Biochemist: How does an antibody grip a surface that mixes acids and lysines with hydrophobic patches and exposed backbone? Every polar group it covers needs a partner to replace water. Our target is a DUF1659 domain-containing protein from Clostridia.

Target sequence: MAVTESSKVSVLRLKFAVGETSGGDIKYKRKDIKNVKADATKEDVYAVGKALSDLLETKADVIAKVDEADLEKSM

Starting antibody Fv: VH: EVKLVESGGGLVKPGGSLKLSCAASGFTISSSIISWVRQTPEKRLEWVATIFPKGGLIYSLDSVKGRFTFFRDNARNTLYLQMSSLRSEDTAMYFCSRLHRGSPKSYWGQGTLVTVSS VL: DVLMTQTPLSLPVGLGDQASISCRSSQSVADWDGTSFLEWYLQKPGQSPKLLIYKASNRASGVPDRFSGSGSGTDFTLKISRVEAEDLGVYYCFQDYYQSSTFGGGTKLEIK

In silico complex, binder last:
């Protein structure tokens, strides 16, 4: 039995520190840019994220690519 | 107990270099947002840089870009500020702090004095 | 860069009086949800700055309730309802929204 990916989606995520949890960890807000091609390279996604962060003029903490897929058994 | 201790300040001629240290205890510096803030002889506070955790982004004053670089030593729980091409305008008490946007707490060291003079 | 203008530069008060300090930013320091990233710090003589107010109106841990912050966007006020001797020092506003963070010029709170 093999497991395959389906319904693959990707976003460019900018994370912004906005506070602190009760345990002392950094609390983040997120701004997601949808419709990123799942096969886009991490280098290209990062470059776009950096350019968007600079245009917004605010401090982004982290630039991330977030990939999501359903896991399904092969039929 | 959270503590921050700056060191490495001193007297240097214009064009010189200094390496400041920000040693942390009571928390892990590699997972923390650290800022450098300086206070001029006129008592003005000036934000210098914010360094985000782990290979995260670094933001700094335009006037220090290319002259100040930052790096972490996780084994010693210490953040370093390498200053070069120092100018008289860089004369200040340099604080490192654990502060970040929206936190209900801030932690500051006592500061280390940098004097740039002929 | 965002300019932070504090008024007054010096504020003499009597003990027990109310004090009010203004901070204005040249650009809005609010994010897309309307949260203003404006902080107030107090620096007592010979000490490091200490956080009093974050997000314009929230008191930091351990700060007495006689301190209150208000305002949003570009106009902010710090009030001290009954000044005590321990409140004397220099107050700074600080924006931490933009890539270059900026302090105000400071307001010295001192005894008449």

Structural biologist: The structures and effects discussed here are a model's predictions, plausible but unconfirmed by experiment. Numbering runs sequentially along each chain. Each design is compared with the reference, the best so far.

Biochemist: What happens with heavy-chain R to Y at position 101, in CDR-H3, plus light-chain Q to G at position 99, in CDR-L3?

Structural biologist: The design comes out far behind in the prediction, with no reliable pose. In the reference, heavy-chain R101 hydrogen-bonds to target T58 and the backbone of A17, G19 and K59, while light-chain Q99 bonds to target S53, D54, E57 and T58. Either mutation could be responsible.

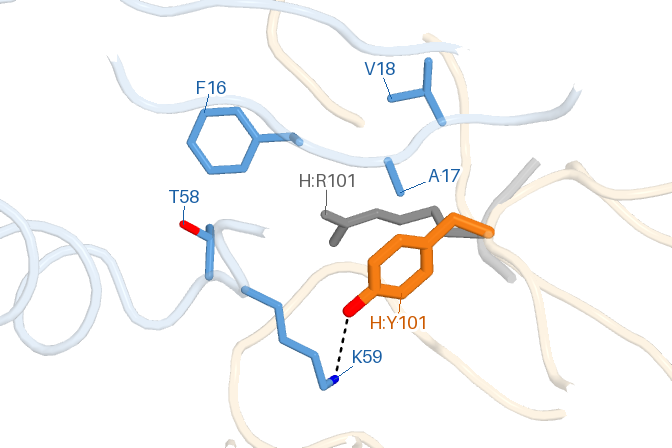
Heavy-chain R to Y at position 101 near target A17, T58 and K59, with the old side chain gray, the new one orange and target residues blue. Dashes in these pictures mark polar contacts in a single prediction; only those that persist from model to model count as bonds in the text.

Biochemist: And heavy-chain P to A at position 53, in CDR-H2, with light-chain W to F at position 32, in CDR-L1?

Structural biologist: They come out level with the reference. The proline only grazes the target, and alanine makes no lasting contact. The tryptophan rests against target F16, K29 and K31, whereas phenylalanine just brushes K31. The contacts don't explain why that loss is tolerated. Neither mutation is kept.

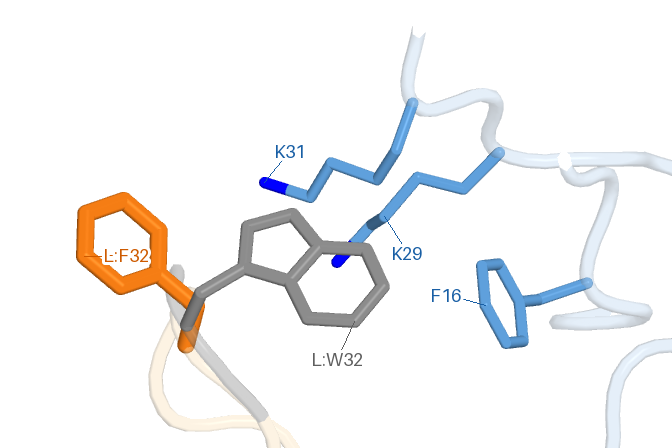
Light-chain W to F at position 32, beside target F16, K29 and K31.

Biochemist: What about heavy-chain R to Y at position 101 alone?

Structural biologist: That comes out plainly behind. Tyrosine lies against target A17, V18 and K59 and keeps the backbone pairing with G19, but loses arginine's other hydrogen bonds. Packing apparently cannot replace a guanidinium group's hydrogen-bond donors. The earlier pair falls further, suggesting its light-chain glycine adds a cost.

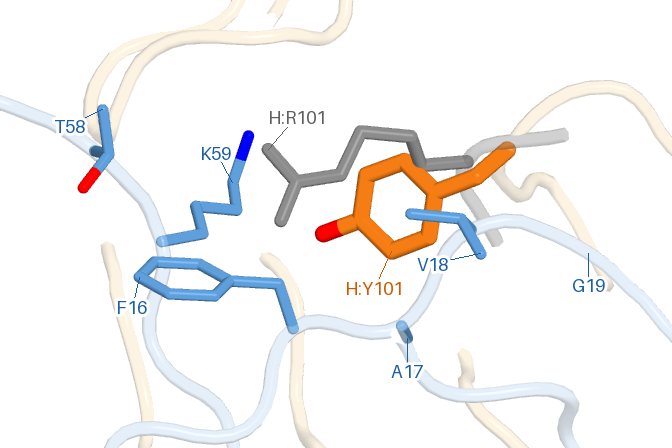
Heavy-chain R to Y at position 101, among target A17, V18, G19, T58 and K59.

Biochemist: Light-chain Q to R at position 99?

Structural biologist: The prediction puts it clearly ahead, and it becomes the reference. Glutamine's hydrogen bond with target D54, near the end of a helix, gives way to a salt bridge. Arginine also bonds to the backbone of S53 and L56 and keeps the pairing with E57. A long, positive side chain probably suits the acid and exposed carbonyls here.

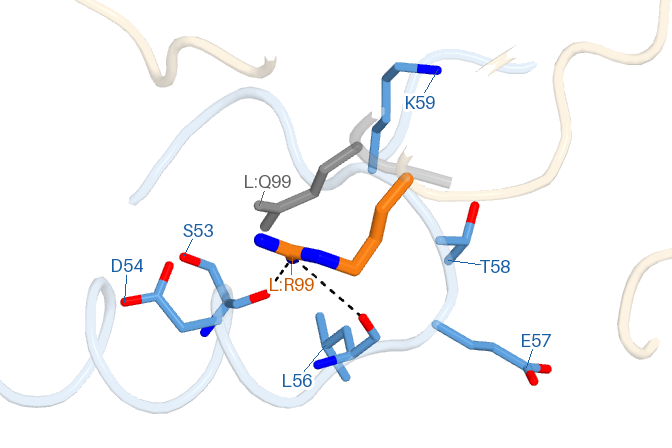
Light-chain Q to R at position 99, with target S53, D54, L56 and E57.

Biochemist: Next, heavy-chain P to Y at position 53 and light-chain S to N at position 101, in CDR-L3?

Structural biologist: Together they come out far behind. Tyrosine gains a hydrogen bond to target Y28, and asparagine keeps serine's bond to K59. However, heavy-chain W47 and T50 stop packing against target K59, and heavy-chain L57 leaves A60. The larger side chains may disturb the fit, though the contacts don't settle the cause.

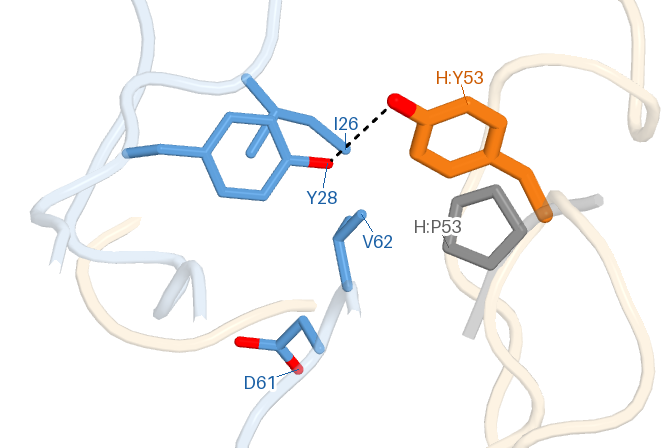
Heavy-chain P to Y at position 53, near target I26, Y28 and D61.

Biochemist: Take heavy-chain I to R at position 33, in CDR-H1, and S to G at position 103, with light-chain R to Y at position 99.

Structural biologist: Far behind in the prediction, and the model cannot place the antibody confidently. The mutations remove an isoleucine resting on target I26, a hydroxyl bonded to E20 and the arginine paired with D54. Their separate costs are unknown.

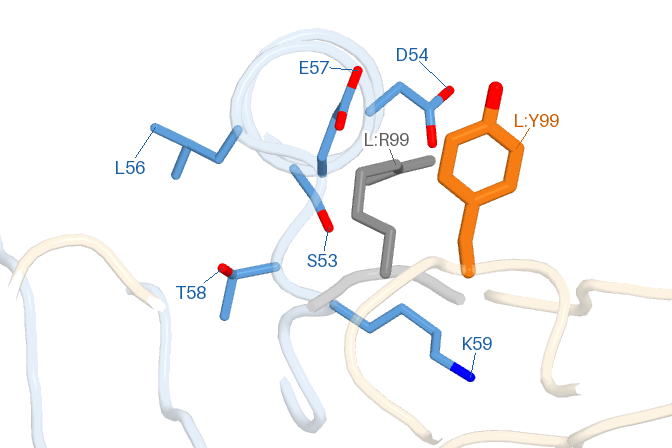
Light-chain R to Y at position 99, by target S53, D54 and E57.

Biochemist: How does light-chain D to E at position 33, in CDR-L1, fare?

Structural biologist: It comes out even, so the reference stays. The longer acid keeps the salt bridge to target K29 and adds some packing. Both partners are flexible, which may let them absorb the extra methylene.

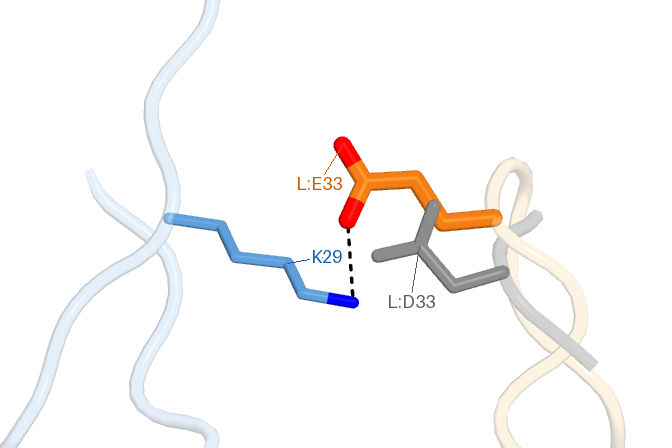
Light-chain D to E at position 33, next to target K29.

Biochemist: Suppose we combine heavy-chain G to E at position 102 and S to D at position 103 with light-chain D to E at position 31.

Structural biologist: That design lands far behind, without a trustworthy pose. In the reference, heavy-chain G102 skims target V18, G19 and E20, heavy-chain S103 bonds to E20, and light-chain D31 pairs with K29. New acids beside E20 could repel it, but no mutation is isolated.

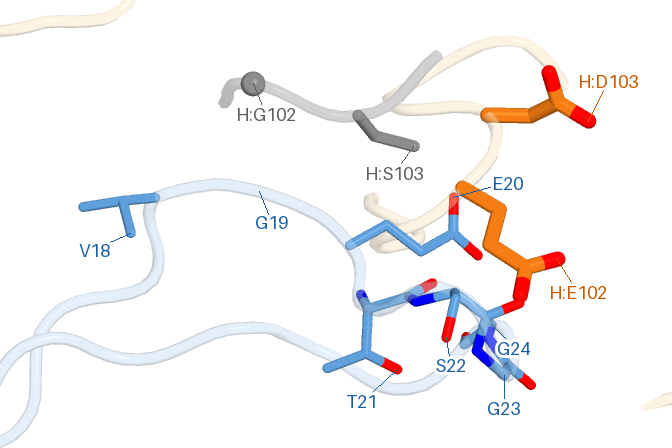
Heavy-chain G to E at position 102 and S to D at position 103, overlaid on the earlier pose near target V18, G19 and E20.

Biochemist: Heavy-chain H to P at position 100, in CDR-H3?

Structural biologist: Proline comes out a long way behind. Histidine bonds to the backbone of target G19 and packs against I26, while proline hardly reaches G19. Neighboring heavy-chain R101 also loses its bonds to target T58 and K59, so proline's constrained backbone probably distorts the loop.

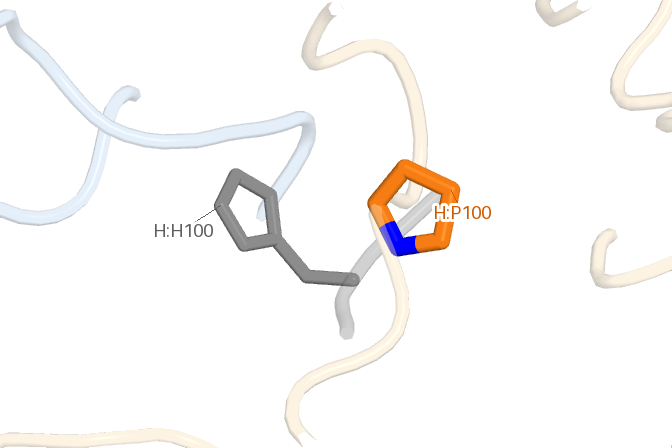
Heavy-chain H to P at position 100, with the old binder overlaid on the new pose.

Biochemist: And heavy-chain R to G at position 101?

Structural biologist: The prediction leaves it far behind, with no dependable pose. Glycine removes the side chain linking the target's A17 strand to its K59 loop, and may loosen CDR-H3. Arginine therefore looks central.

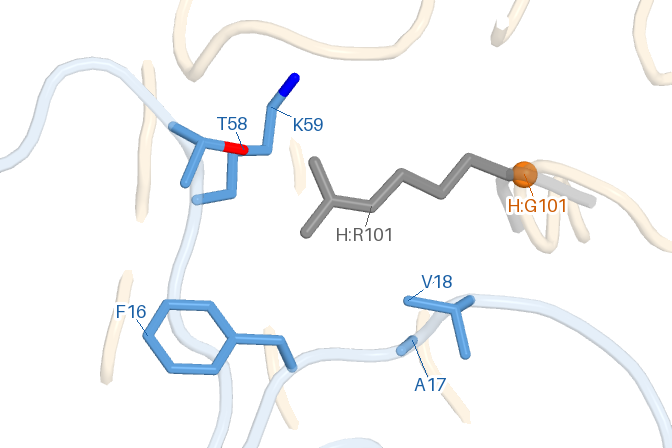
Heavy-chain R to G at position 101, overlaid on the earlier pose near target A17, T58 and K59.

Biochemist: What of heavy-chain G to S at position 56 and Y to R at position 59, both in CDR-H2, with light-chain Y to W at position 98?

Structural biologist: They come out far behind, and the placement is uncertain. In the reference, heavy-chain G56 grazes target D61, heavy-chain Y59 lies against K59 and bonds to the A60 backbone, and light-chain Y98 packs against E57. Arginine beside the target's lysine could be unfavorable, but the other mutations may contribute.

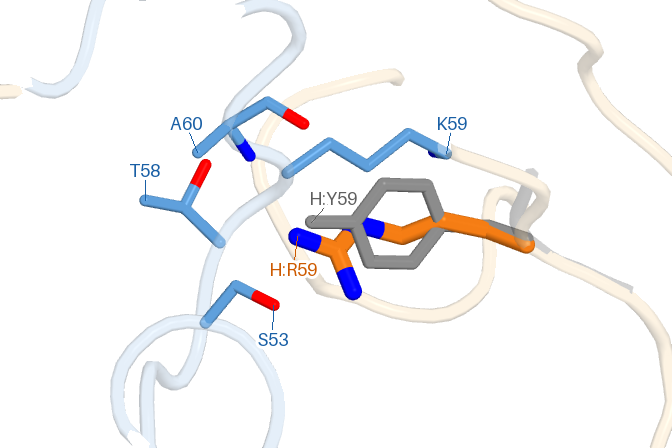
Heavy-chain Y to R at position 59, overlaid on the earlier pose near target K59 and A60.

Biochemist: Then heavy-chain Y to R at position 59 and G to L at position 102, with light-chain Y to F at position 97?

Structural biologist: This too finishes far behind, with no settled pose. Besides replacing the ring against target K59, it puts bulk near the V18 to E20 strand and removes the light-chain hydroxyl that probably bonds to target E57.

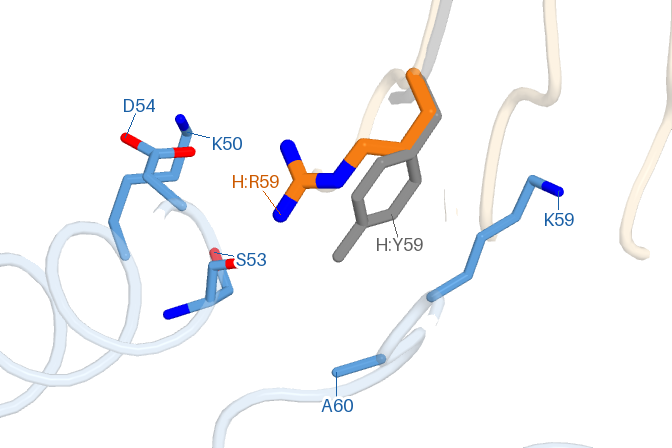
Heavy-chain Y to R at position 59, overlaid on the earlier pose near target D54, K59 and A60.

Biochemist: And heavy-chain Y to R at position 59, with light-chain D to H at position 33 and F to L at position 37?

Structural biologist: Again far behind in the prediction, and no pose is convincing. The light chain gives up an acid paired with target K29 and a ring against V18. Heavy-chain R59 is the common suspect in these designs, though it never appears alone.

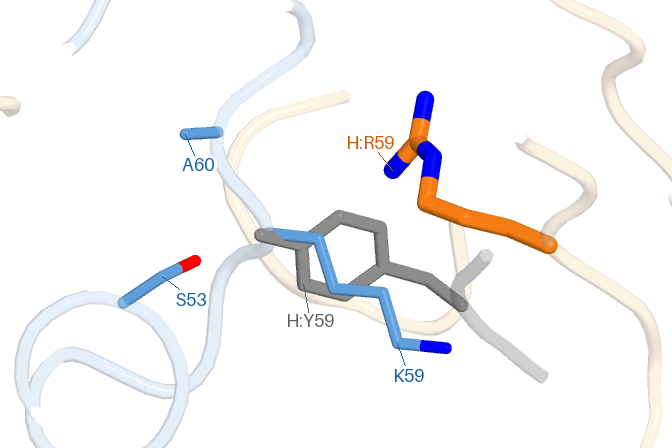
Heavy-chain Y to R at position 59, near target S53, K59 and A60.

Biochemist: How about heavy-chain H to I at position 100 with light-chain D to Q at position 31?

Structural biologist: The pair comes out clearly ahead and becomes the reference. Isoleucine gives up histidine's bond to target G19 but packs against E20 and I26, and heavy-chain R98 gains a salt bridge to E20. Glutamine loses aspartate's bridge to target K29 and only brushes V18. Hydrophobic packing without proline's backbone constraint may suit position 100, but neither mutation can take sole credit.

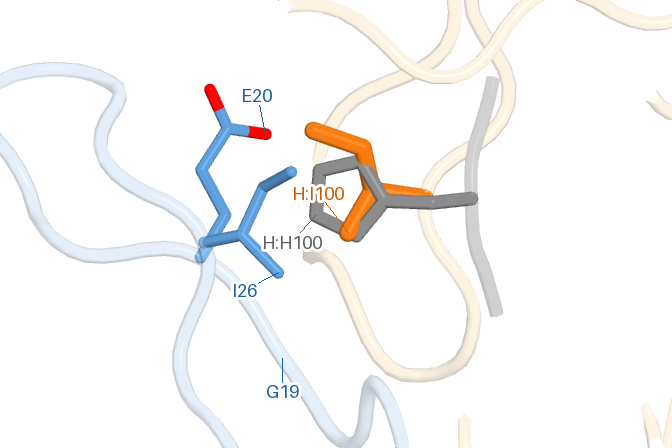
Heavy-chain H to I at position 100, with target G19, E20 and I26.

Biochemist: Consider heavy-chain T to S at position 50, with light-chain D to E at position 33 and S to N at position 36.

Structural biologist: These come out plainly ahead, and all are kept. The mutated residues hardly explain it: serine has less contact with target K59 than threonine, glutamate now only grazes K29, and position 36 stays clear of the target. Elsewhere, heavy-chain R101 gains a salt bridge to target D61 and light-chain W32 packs against V18, while light-chain R99 loses its bridge to D54. The benefit may be indirect.

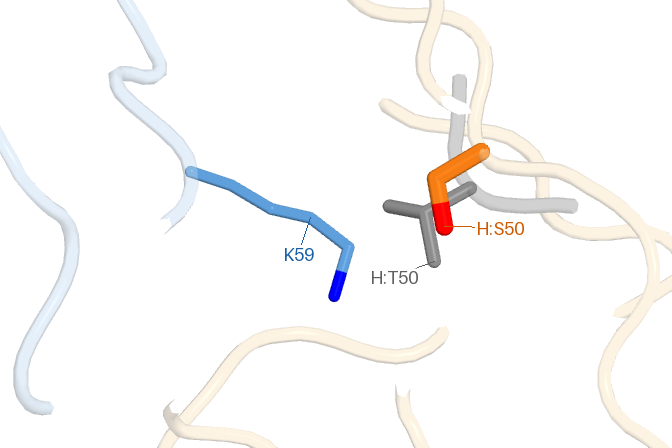
Heavy-chain T to S at position 50, beside target K59.

Biochemist: Which design is best overall?

Structural biologist: That last one, which comes out far ahead of the start, with a confidently predicted interface. It carries heavy-chain S50 and I100, and light-chain Q31, E33, N36 and R99.

Final sequences: VH: EVKLVESGGGLVKPGGSLKLSCAASGFTISSSIISWVRQTPEKRLEWVASIFPKGGLIYSLDSVKGRFTFFRDNARNTLYLQMSSLRSEDTAMYFCSRLIRGSPKSYWGQGTLVTVSS VL: DVLMTQTPLSLPVGLGDQASISCRSSQSVAQWEGTNFLEWYLQKPGQSPKLLIYKASNRASGVPDRFSGSGSGTDFTLKISRVEAEDLGVYYCFQDYYRSSTFGGGTKLEIK

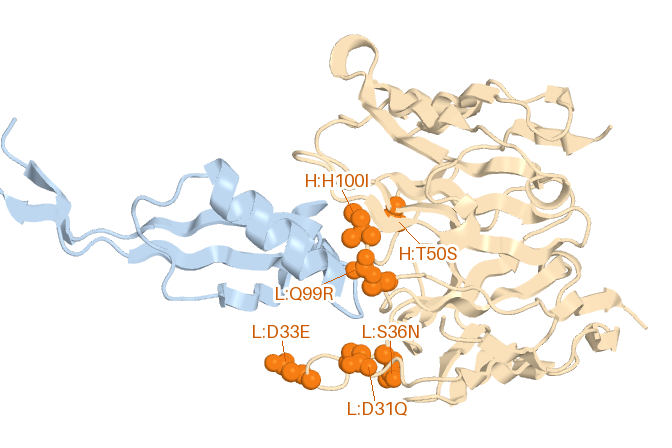
The final complex, with the target pale blue, the binder pale orange and side chains that differ from the start as orange spheres.

Biochemist: So what does this target want from a binder?

Structural biologist: The predictions favor arginine at heavy-chain 101, bridging the target's A17 strand and K59 loop, and at light-chain 99, reaching the backbone of S53 and L56. The best design surrounds target K59 with aromatic heavy-chain W47, F52 and Y59 and balances its charge with light-chain D96. It meets target E20 with heavy-chain R98 and S103, and covers I26 with heavy-chain I100 and V18 with light-chain W32 and F37. Salt bridges to target K29 appear dispensable.

The predictions disfavor proline at heavy-chain 100 and tyrosine or glycine at heavy-chain 101. Less certainly, because the evidence comes from combined mutations, they argue against arginine at heavy-chain 59 and bulk or acids at heavy-chain 102 and 103.